Q: An arginine at the head of a glycine-rich loop marks this site on a bacterial AraC-type arabinose-binding/dimerisation domain. What should I know about the minibinder facing it?

The target: MTMKKITITGCVIFAFATLVYAQTSMPPATYVKANDIGLTLASSMEQRPALGIGTIISGDDFNINFIRRNAPAGAIIHEQGTELHYITEGAGILVTGGRSIRPAGGGSANIEGGYAQRVTVGDAILIPAGTPHQYTAVEGVVGYLEVRFKAAQY

The starting binder: MTIEKFIELLELALKDDFAAEKEIKKYLKDEEVSESFKSLLRYLRQVVFHSHDEIYDLYDEMKEKLEKEKQ

Folding the sequences together gives this model.
Amino acid sequence: MTMKKITITGCVIFAFATLVYAQTSMPPATYVKANDIGLTLASSMEQRPALGIGTIISGDDFNINFIRRNAPAGAIIHEQGTELHYITEGAGILVTGGRSIRPAGGGSANIEGGYAQRVTVGDAILIPAGTPHQYTAVEGVVGYLEVRFKAAQY
Amino acid sequence: MTIEKFIELLELALKDDFAAEKEIKKYLKDEEVSESFKSLLRYLRQVVFHSHDEIYDLYDEMKEKLEKEKQ
Repeated sequence: MTMKKITITGCVIFAFATLVYAQTSMPPATYVKANDIGLTLASSMEQRPALGIGTIISGDDFNINFIRRNAPAGAIIHEQGTELHYITEGAGILVTGGRSIRPAGGGSANIEGGYAQRVTVGDAILIPAGTPHQYTAVEGVVGYLEVRFKAAQY
Repeated sequence: MTIEKFIELLELALKDDFAAEKEIKKYLKDEEVSESFKSLLRYLRQVVFHSHDEIYDLYDEMKEKLEKEKQ
């Protein structure tokens, strides 16, 4: 009779310790080496010299990239996700807001009525979901950390 | 994968590029998808987050190919 009680007690203690251990075990940070980002950037620029994309981390609701632009680009609107640009290289003109106009006969979309700002190393720009944005000029290059994330009502 | 399905993916990319990139990754792993479509999918993946101009160019090209197939 005493052995049955001890066995039951032992199983409960073991199961409880397992749950406590699992609750305190957290995953490590995701670490991405600068060289790996540089290799994806270089590969991207082989196909697209005007726009380099160095992959950092991609998830279901967020993307983090390093972007290098060698030329002006068309306007873009992201209906999903807020976007941060932190400028790490060069300078450019970023136009945000207004309306994006795509020509009926083709060609690049451009912003009318937006706010133009020269952006340079150390500047940070937060672009809400639905806000048009366009790099209309680059001073050699403009490079930035790009963080996109879905956020409830911003 | 068909031209019609690829056009639907381009339309998704304009509405929700996170969702489109997820679908692109799924198709790239699908052994039933032809290499010619996988090449298009790799190109789309490169631009999906950063260039609507190129998405619209692909859309026009695919619409033209679809119309030629109906002739």

A: Every structure and binding effect here is predicted, not measured. All changes are in the binder, and each mutant is compared with the parent sequence, the best design so far.

Q: After F18→E and S51→D, does the binder attach better?

A: Yes, it is predicted to attach better. In helix 2, F18 lies against target D61, F62, N63, Q80, R148 and K150. E18 keeps Q80 and forms a salt bridge with K150, while the loop residue D51 only grazes the target. Charge pairing may help, though neither change is isolated. Both enter the parent sequence.

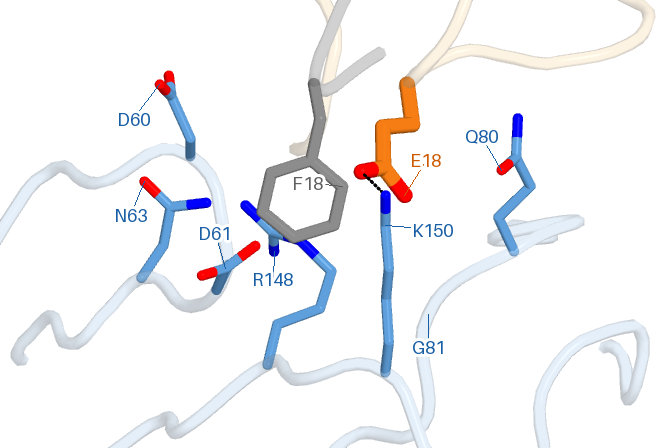
F18→E near target Q80, R148 and K150, with the old side chain gray, the new one orange and target residues blue. These views use one predicted model apiece and draw its polar contacts as dashes; the text goes by what most predictions agree on, which may be fewer bonds.

Q: Do D17→H and Y56→D make it a weaker binder?

A: Yes, far weaker in the prediction. H17 retains the hydrogen bond to target H78 and adds one to the I77 backbone. In helix 4, D56 replaces aromatic packing on target R102 with a salt bridge. Binder D16 also loses target E79 and Q80, which the new bonds apparently cannot offset.

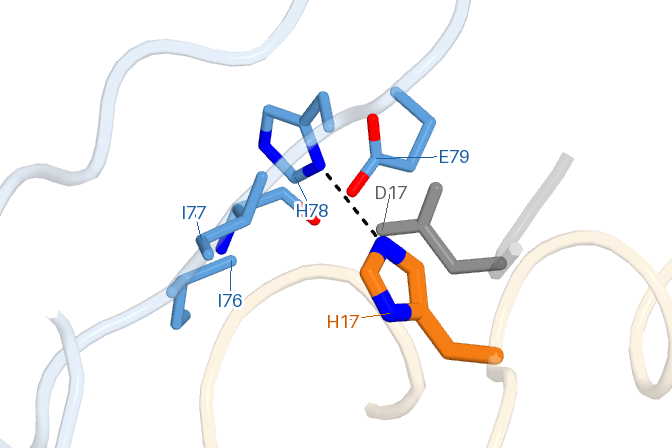
D17→H beside target I77, H78 and E79.

Q: How do D16→N and Y56→W look for binding?

A: Unremarkable, with predicted binding unchanged. N16 gives up target E79 and Q80, while the larger W56 ring covers R102, G106 and G107. The pose differs too, so the individual effects are unclear.

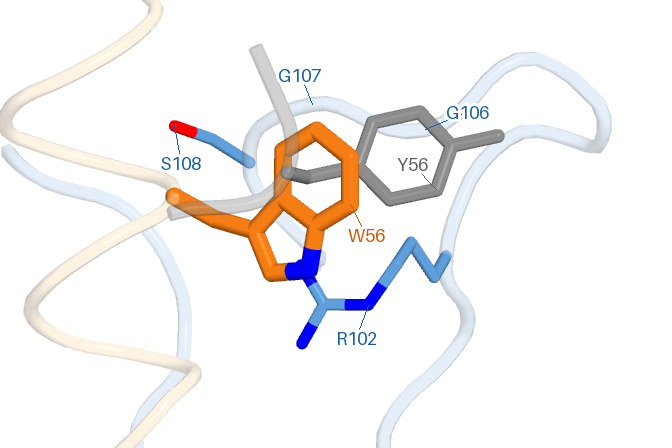
Y56→W beside target R102, G106 and G107.

Q: Does it attach better with F49→Q and H50→Y?

A: No, it is expected to attach far less well. Both sit in the loop before helix 4. F49 rests on target H78 and R148, whereas Q49 keeps only R148, adding a hydrogen bond. Y50 bonds to target N65 and R69 but loses L51 and the bond to E146. Either the missing phenyl ring or the bulkier tyrosine could be responsible.

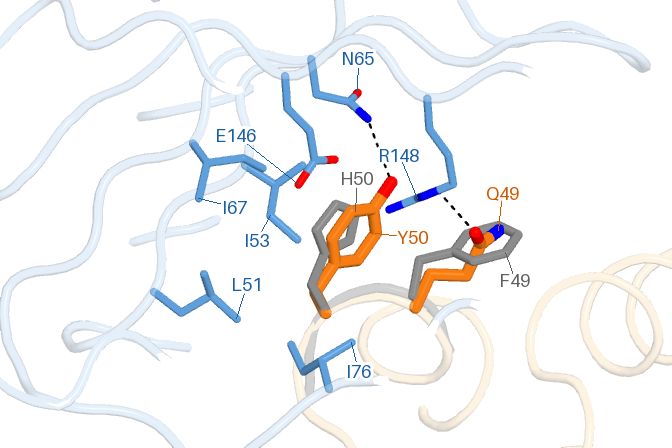
F49→Q and H50→Y among target I53, N65, I67, E146 and R148.

Q: Is binding weaker with V47→Q and H52→D?

A: Yes, much weaker, as modelled. V47 in helix 3 leans on target R48, which Q47 hardly reaches. H52 in helix 4 lies on target I76 and makes a backbone hydrogen bond with R102, and D52 loses both. The lost packing is a plausible cause.

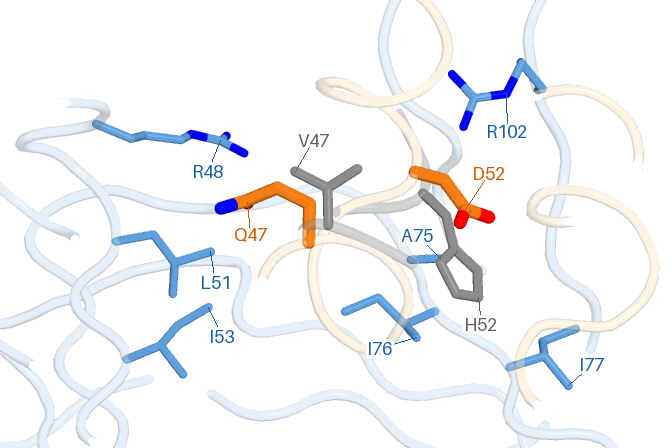
V47→Q and H52→D near target R48, I76 and R102.

Q: What is the outlook for D17→E and F49→Y?

A: Poor; predicted binding deteriorates sharply. E17 still bonds to target H78, and Y49 still covers H78 and R148. Binder D16 loses its packing on target E79 and Q80, but the contacts hardly explain so large a drop.

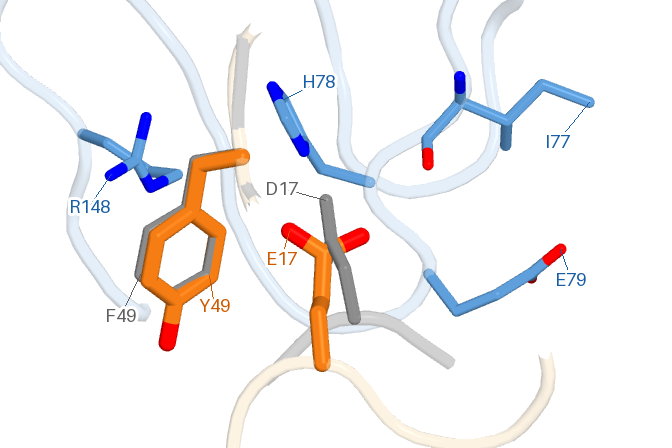
D17→E and F49→Y around target H78 and R148.

Q: Does E54→D improve attachment?

A: No, predicted attachment is poorer. E54 in helix 4 has no stable partner, while the shorter D54 forms a salt bridge with target R48. Target R102 meanwhile switches from binder D53 to D57. These contacts give no clear reason for the decline.

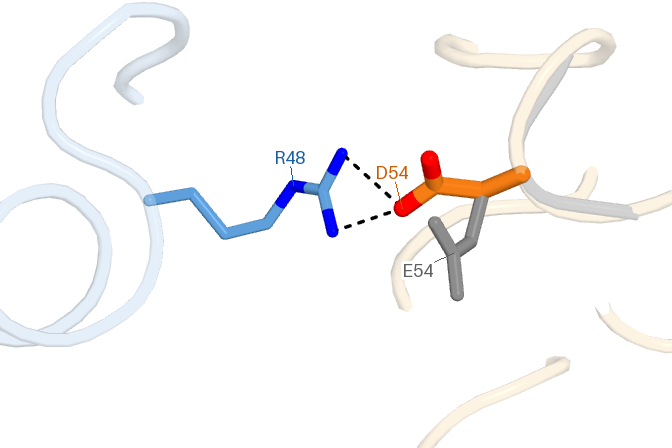
E54→D beside target R48.

Q: Do K15→A and Q46→S weaken the binder?

A: It is not weaker, just equivalent in the prediction. Position 15 in helix 1 only brushes target E79 either way. In helix 3, S46 loses the glutamine's hydrogen bond to target R48, suggesting that this bond is dispensable.

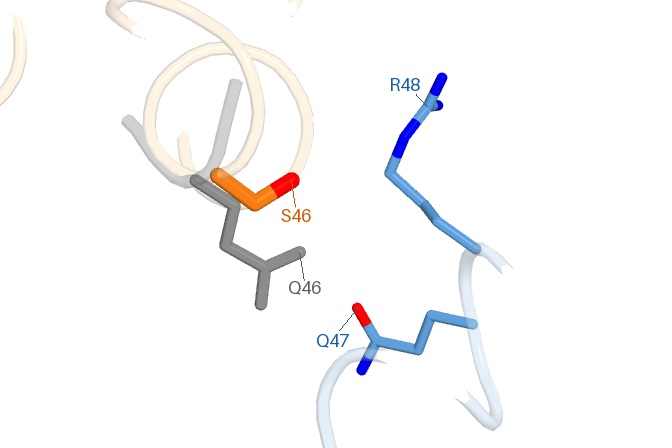
Q46→S near target Q47 and R48.

Q: How do E18→I and F49→M look?

A: Poor; computed binding declines. I18 lies against target D61, R148 and K150 but cannot form a salt bridge. M49 leaves target H78 and R148 for N63. Binder D16 and D17 pair with K150 and R148 instead, apparently without making up the loss.

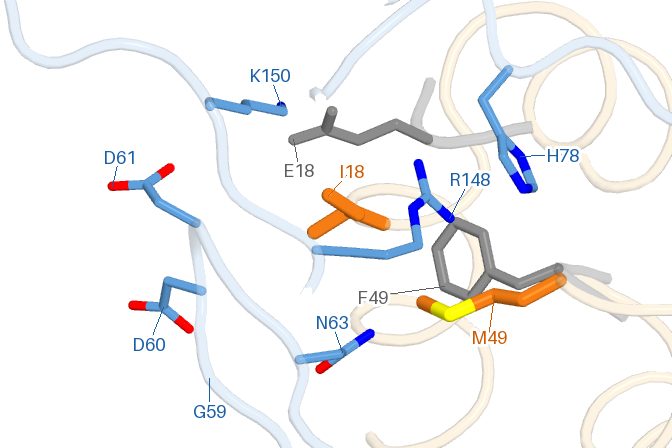
E18→I and F49→M among target D61, N63, H78, R148 and K150.

Q: Is attachment better after V47→W and H50→Q?

A: No, it is predicted to be about as before. W47 rests on target R48 as valine does. Q50 preserves histidine's packing on target L51, I53 and I67 and its hydrogen bond to E146, adding a backbone bond with R69. Both seem adequate substitutes.

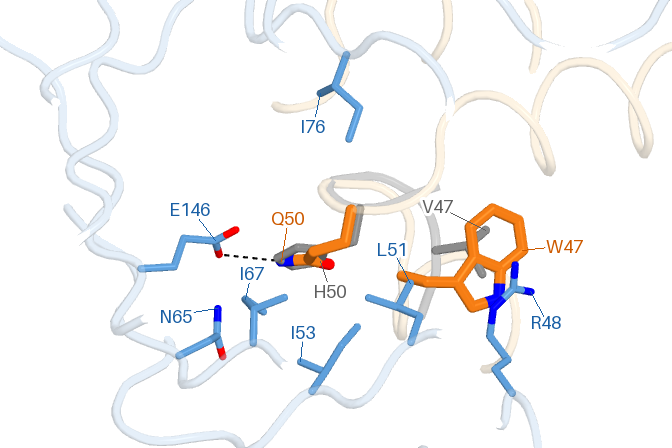
V47→W and H50→Q near target R48, L51, I53, I67 and E146.

Q: Do E18→F and Q46→E give a weaker binder?

A: Yes, a weaker one by prediction. The restored F18 spreads across target D61, F62, N63, R148 and K150 at the cost of glutamate's salt bridge and Q80 contact. E46 loses the hydrogen bond to target R48. As with I18, binder D16 leaves target E79 and Q80, so hydrophobic residues at 18 may seat this region less favorably.

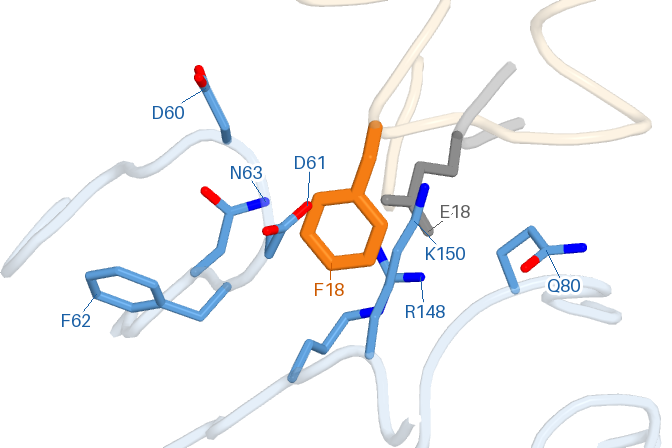
E18→F beside target D61, F62, N63, R148 and K150.

Q: How does H52→Q look for binding?

A: Unremarkable, with no real difference expected. Q52 keeps the packing on target I76 and the backbone bond with R102, and adds a hydrogen bond to the I77 backbone. The histidine ring itself seems unnecessary.

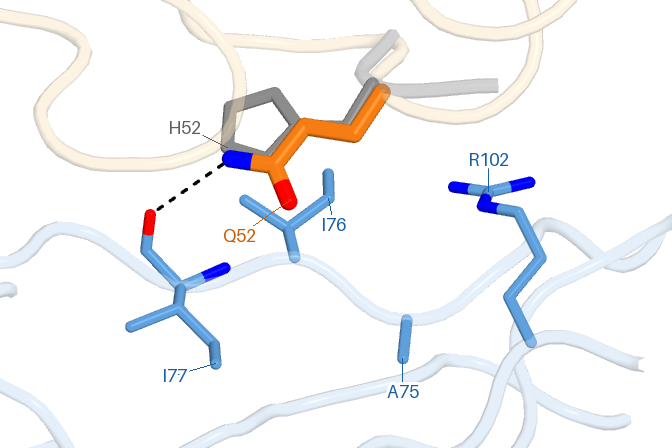
H52→Q beside target I76, I77 and R102.

Q: Does the binder attach better with D16→N and F49→E?

A: No, predicted attachment is far poorer. No reliable pose emerges, so the new contacts are unknown. N16 appeared earlier without an overall penalty, which casts suspicion on putting a charge where F49 covers target H78 and R148.

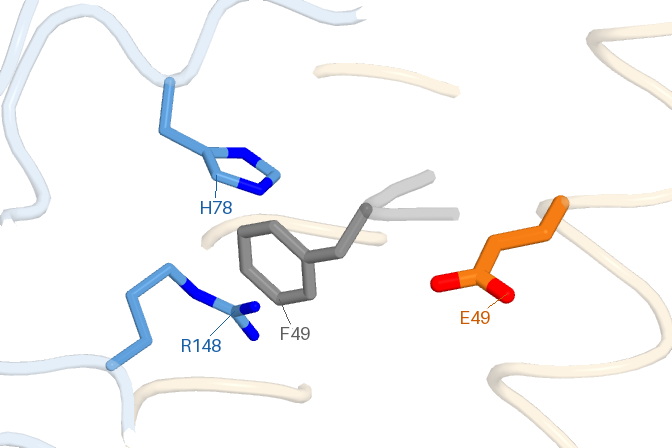
F49→E by target H78 and R148, with the mutant laid onto the parent sequence's pose.

Q: Is it weaker after V48→I and H50→E?

A: Not weaker; it is predicted to be stronger. Binder position 48 has no lasting target contact with either side chain. E50 keeps the packing on target L51, I53 and I67 and trades the E146 hydrogen bond for salt bridges with R69 and R148. These may outweigh repulsion from nearby target E83 and E146, although I48 could contribute indirectly. Both changes join the parent sequence.

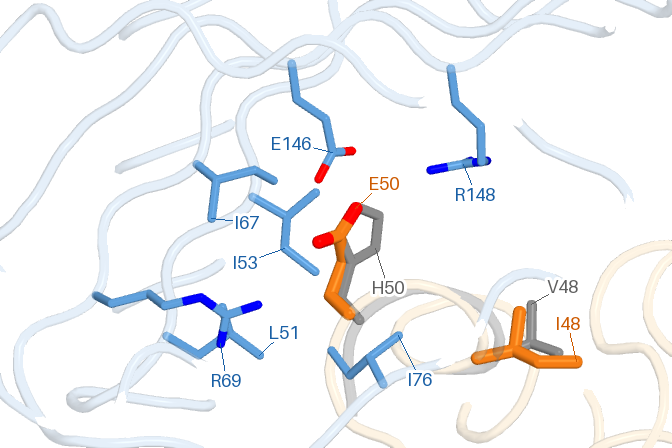
V48→I and H50→E near target I53, I67, R69, E146 and R148.

Q: How does D60→L look?

A: Promising: predicted binding improves. Binder D60 in helix 4 pairs with target R102, whereas L60 just skims A104, G105 and G106. R102 returns from binder D57 to D53 and regains its backbone bond with H52, while Y56 bonds to the target's A104 backbone. Removing a competing acid may let the helix settle against this loop. L60 is carried forward.

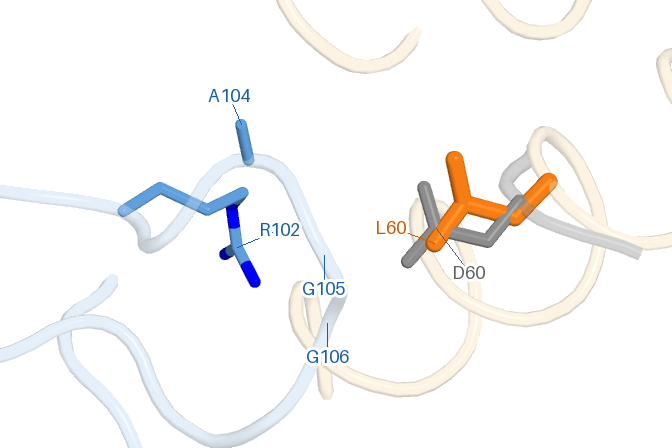
D60→L beside target R102, A104, G105 and G106.

Q: Do E18→R and E50→H make it attach better?

A: No, about as before in the prediction. R18 loses the bridge to target K150 and sits near the positive R148, but keeps Q80 and bonds to N63. H50 replaces its salt bridges with hydrogen bonds to target E146 and R148. Neither glutamate therefore looks essential; other polar contacts may serve.

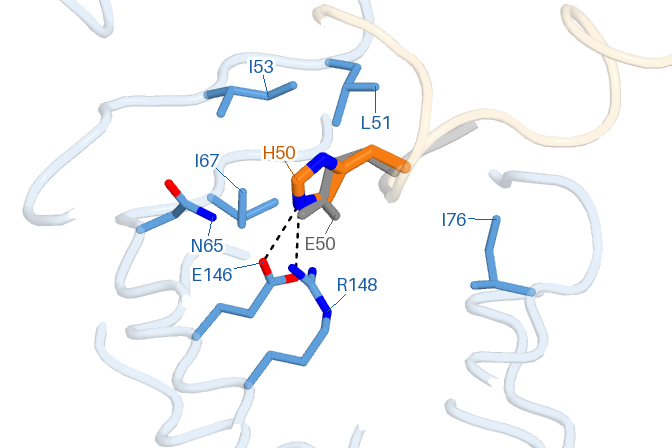
E50→H among target I53, I67, E146 and R148.

Q: Do A19→K and D53→P weaken binding?

A: Yes, predicted binding is far weaker. Position 19 in helix 2 stays at the fringe of target Q80. P53 still touches target S108 but loses the R102 salt bridge and the hydrogen bonds to S108 and the A109 backbone. Proline may also distort helix 4, making it the likelier cause.

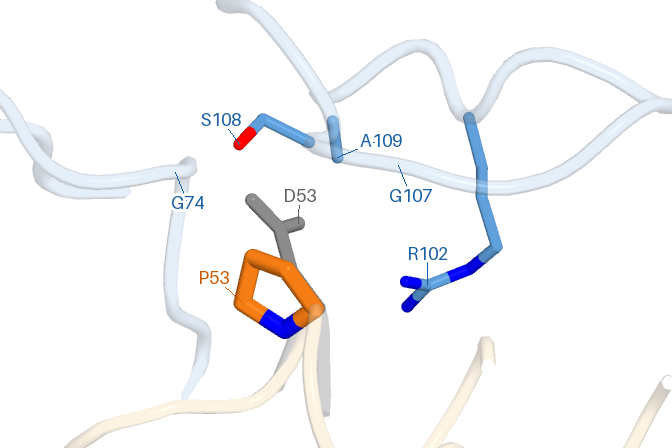
D53→P near target R102, S108 and A109.

Q: Which design comes out best?

A: The one carrying F18→E, S51→D, V48→I, H50→E and D60→L. It is predicted to bind far better than the start, with a confidently modelled interface.

Its sequence: MTIEKFIELLELALKDDEAAEKEIKKYLKDEEVSESFKSLLRYLRQVIFEDHDEIYDLYLEMKEKLEKEKQ

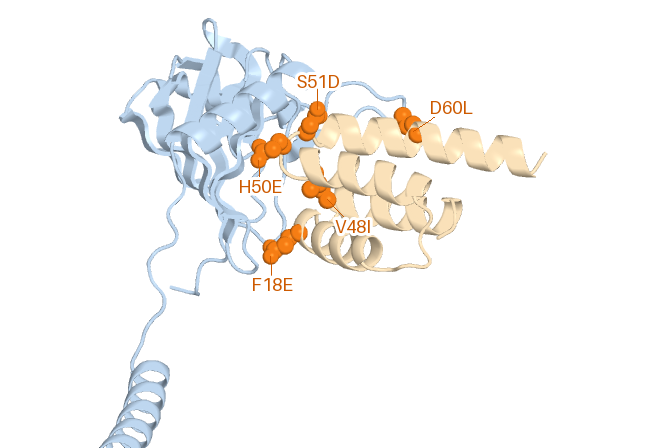
The final complex, with the target pale blue, the binder pale orange and side chains that differ from the start as orange spheres.

Q: What does this target want from a binder?

A: The predictions favor three contact regions. In the first, binder D16 and D17 meet target H78 to Q80, alongside a polar residue at 18, such as glutamate pairing with K150.

In the middle, binder F49 covers target H78 and R148, and V47 rests on R48. Position 50 needs to lie on target I53 and I67 while reaching polar partners. Glutamate suits it, with histidine or glutamine workable.

Along helix 4, the predictions favor histidine or glutamine at 52 against target I76, aspartate at 53 for R102, S108 and A109, an aromatic ring at 56, and leucine over aspartate at 60.

They discourage replacing F49, hydrophobic residues at 18, tyrosine at 50, proline at 53 and aspartate at 52, 54 or 56, though most of that evidence comes from paired changes. An extra salt bridge alone is no guarantee of better predicted binding.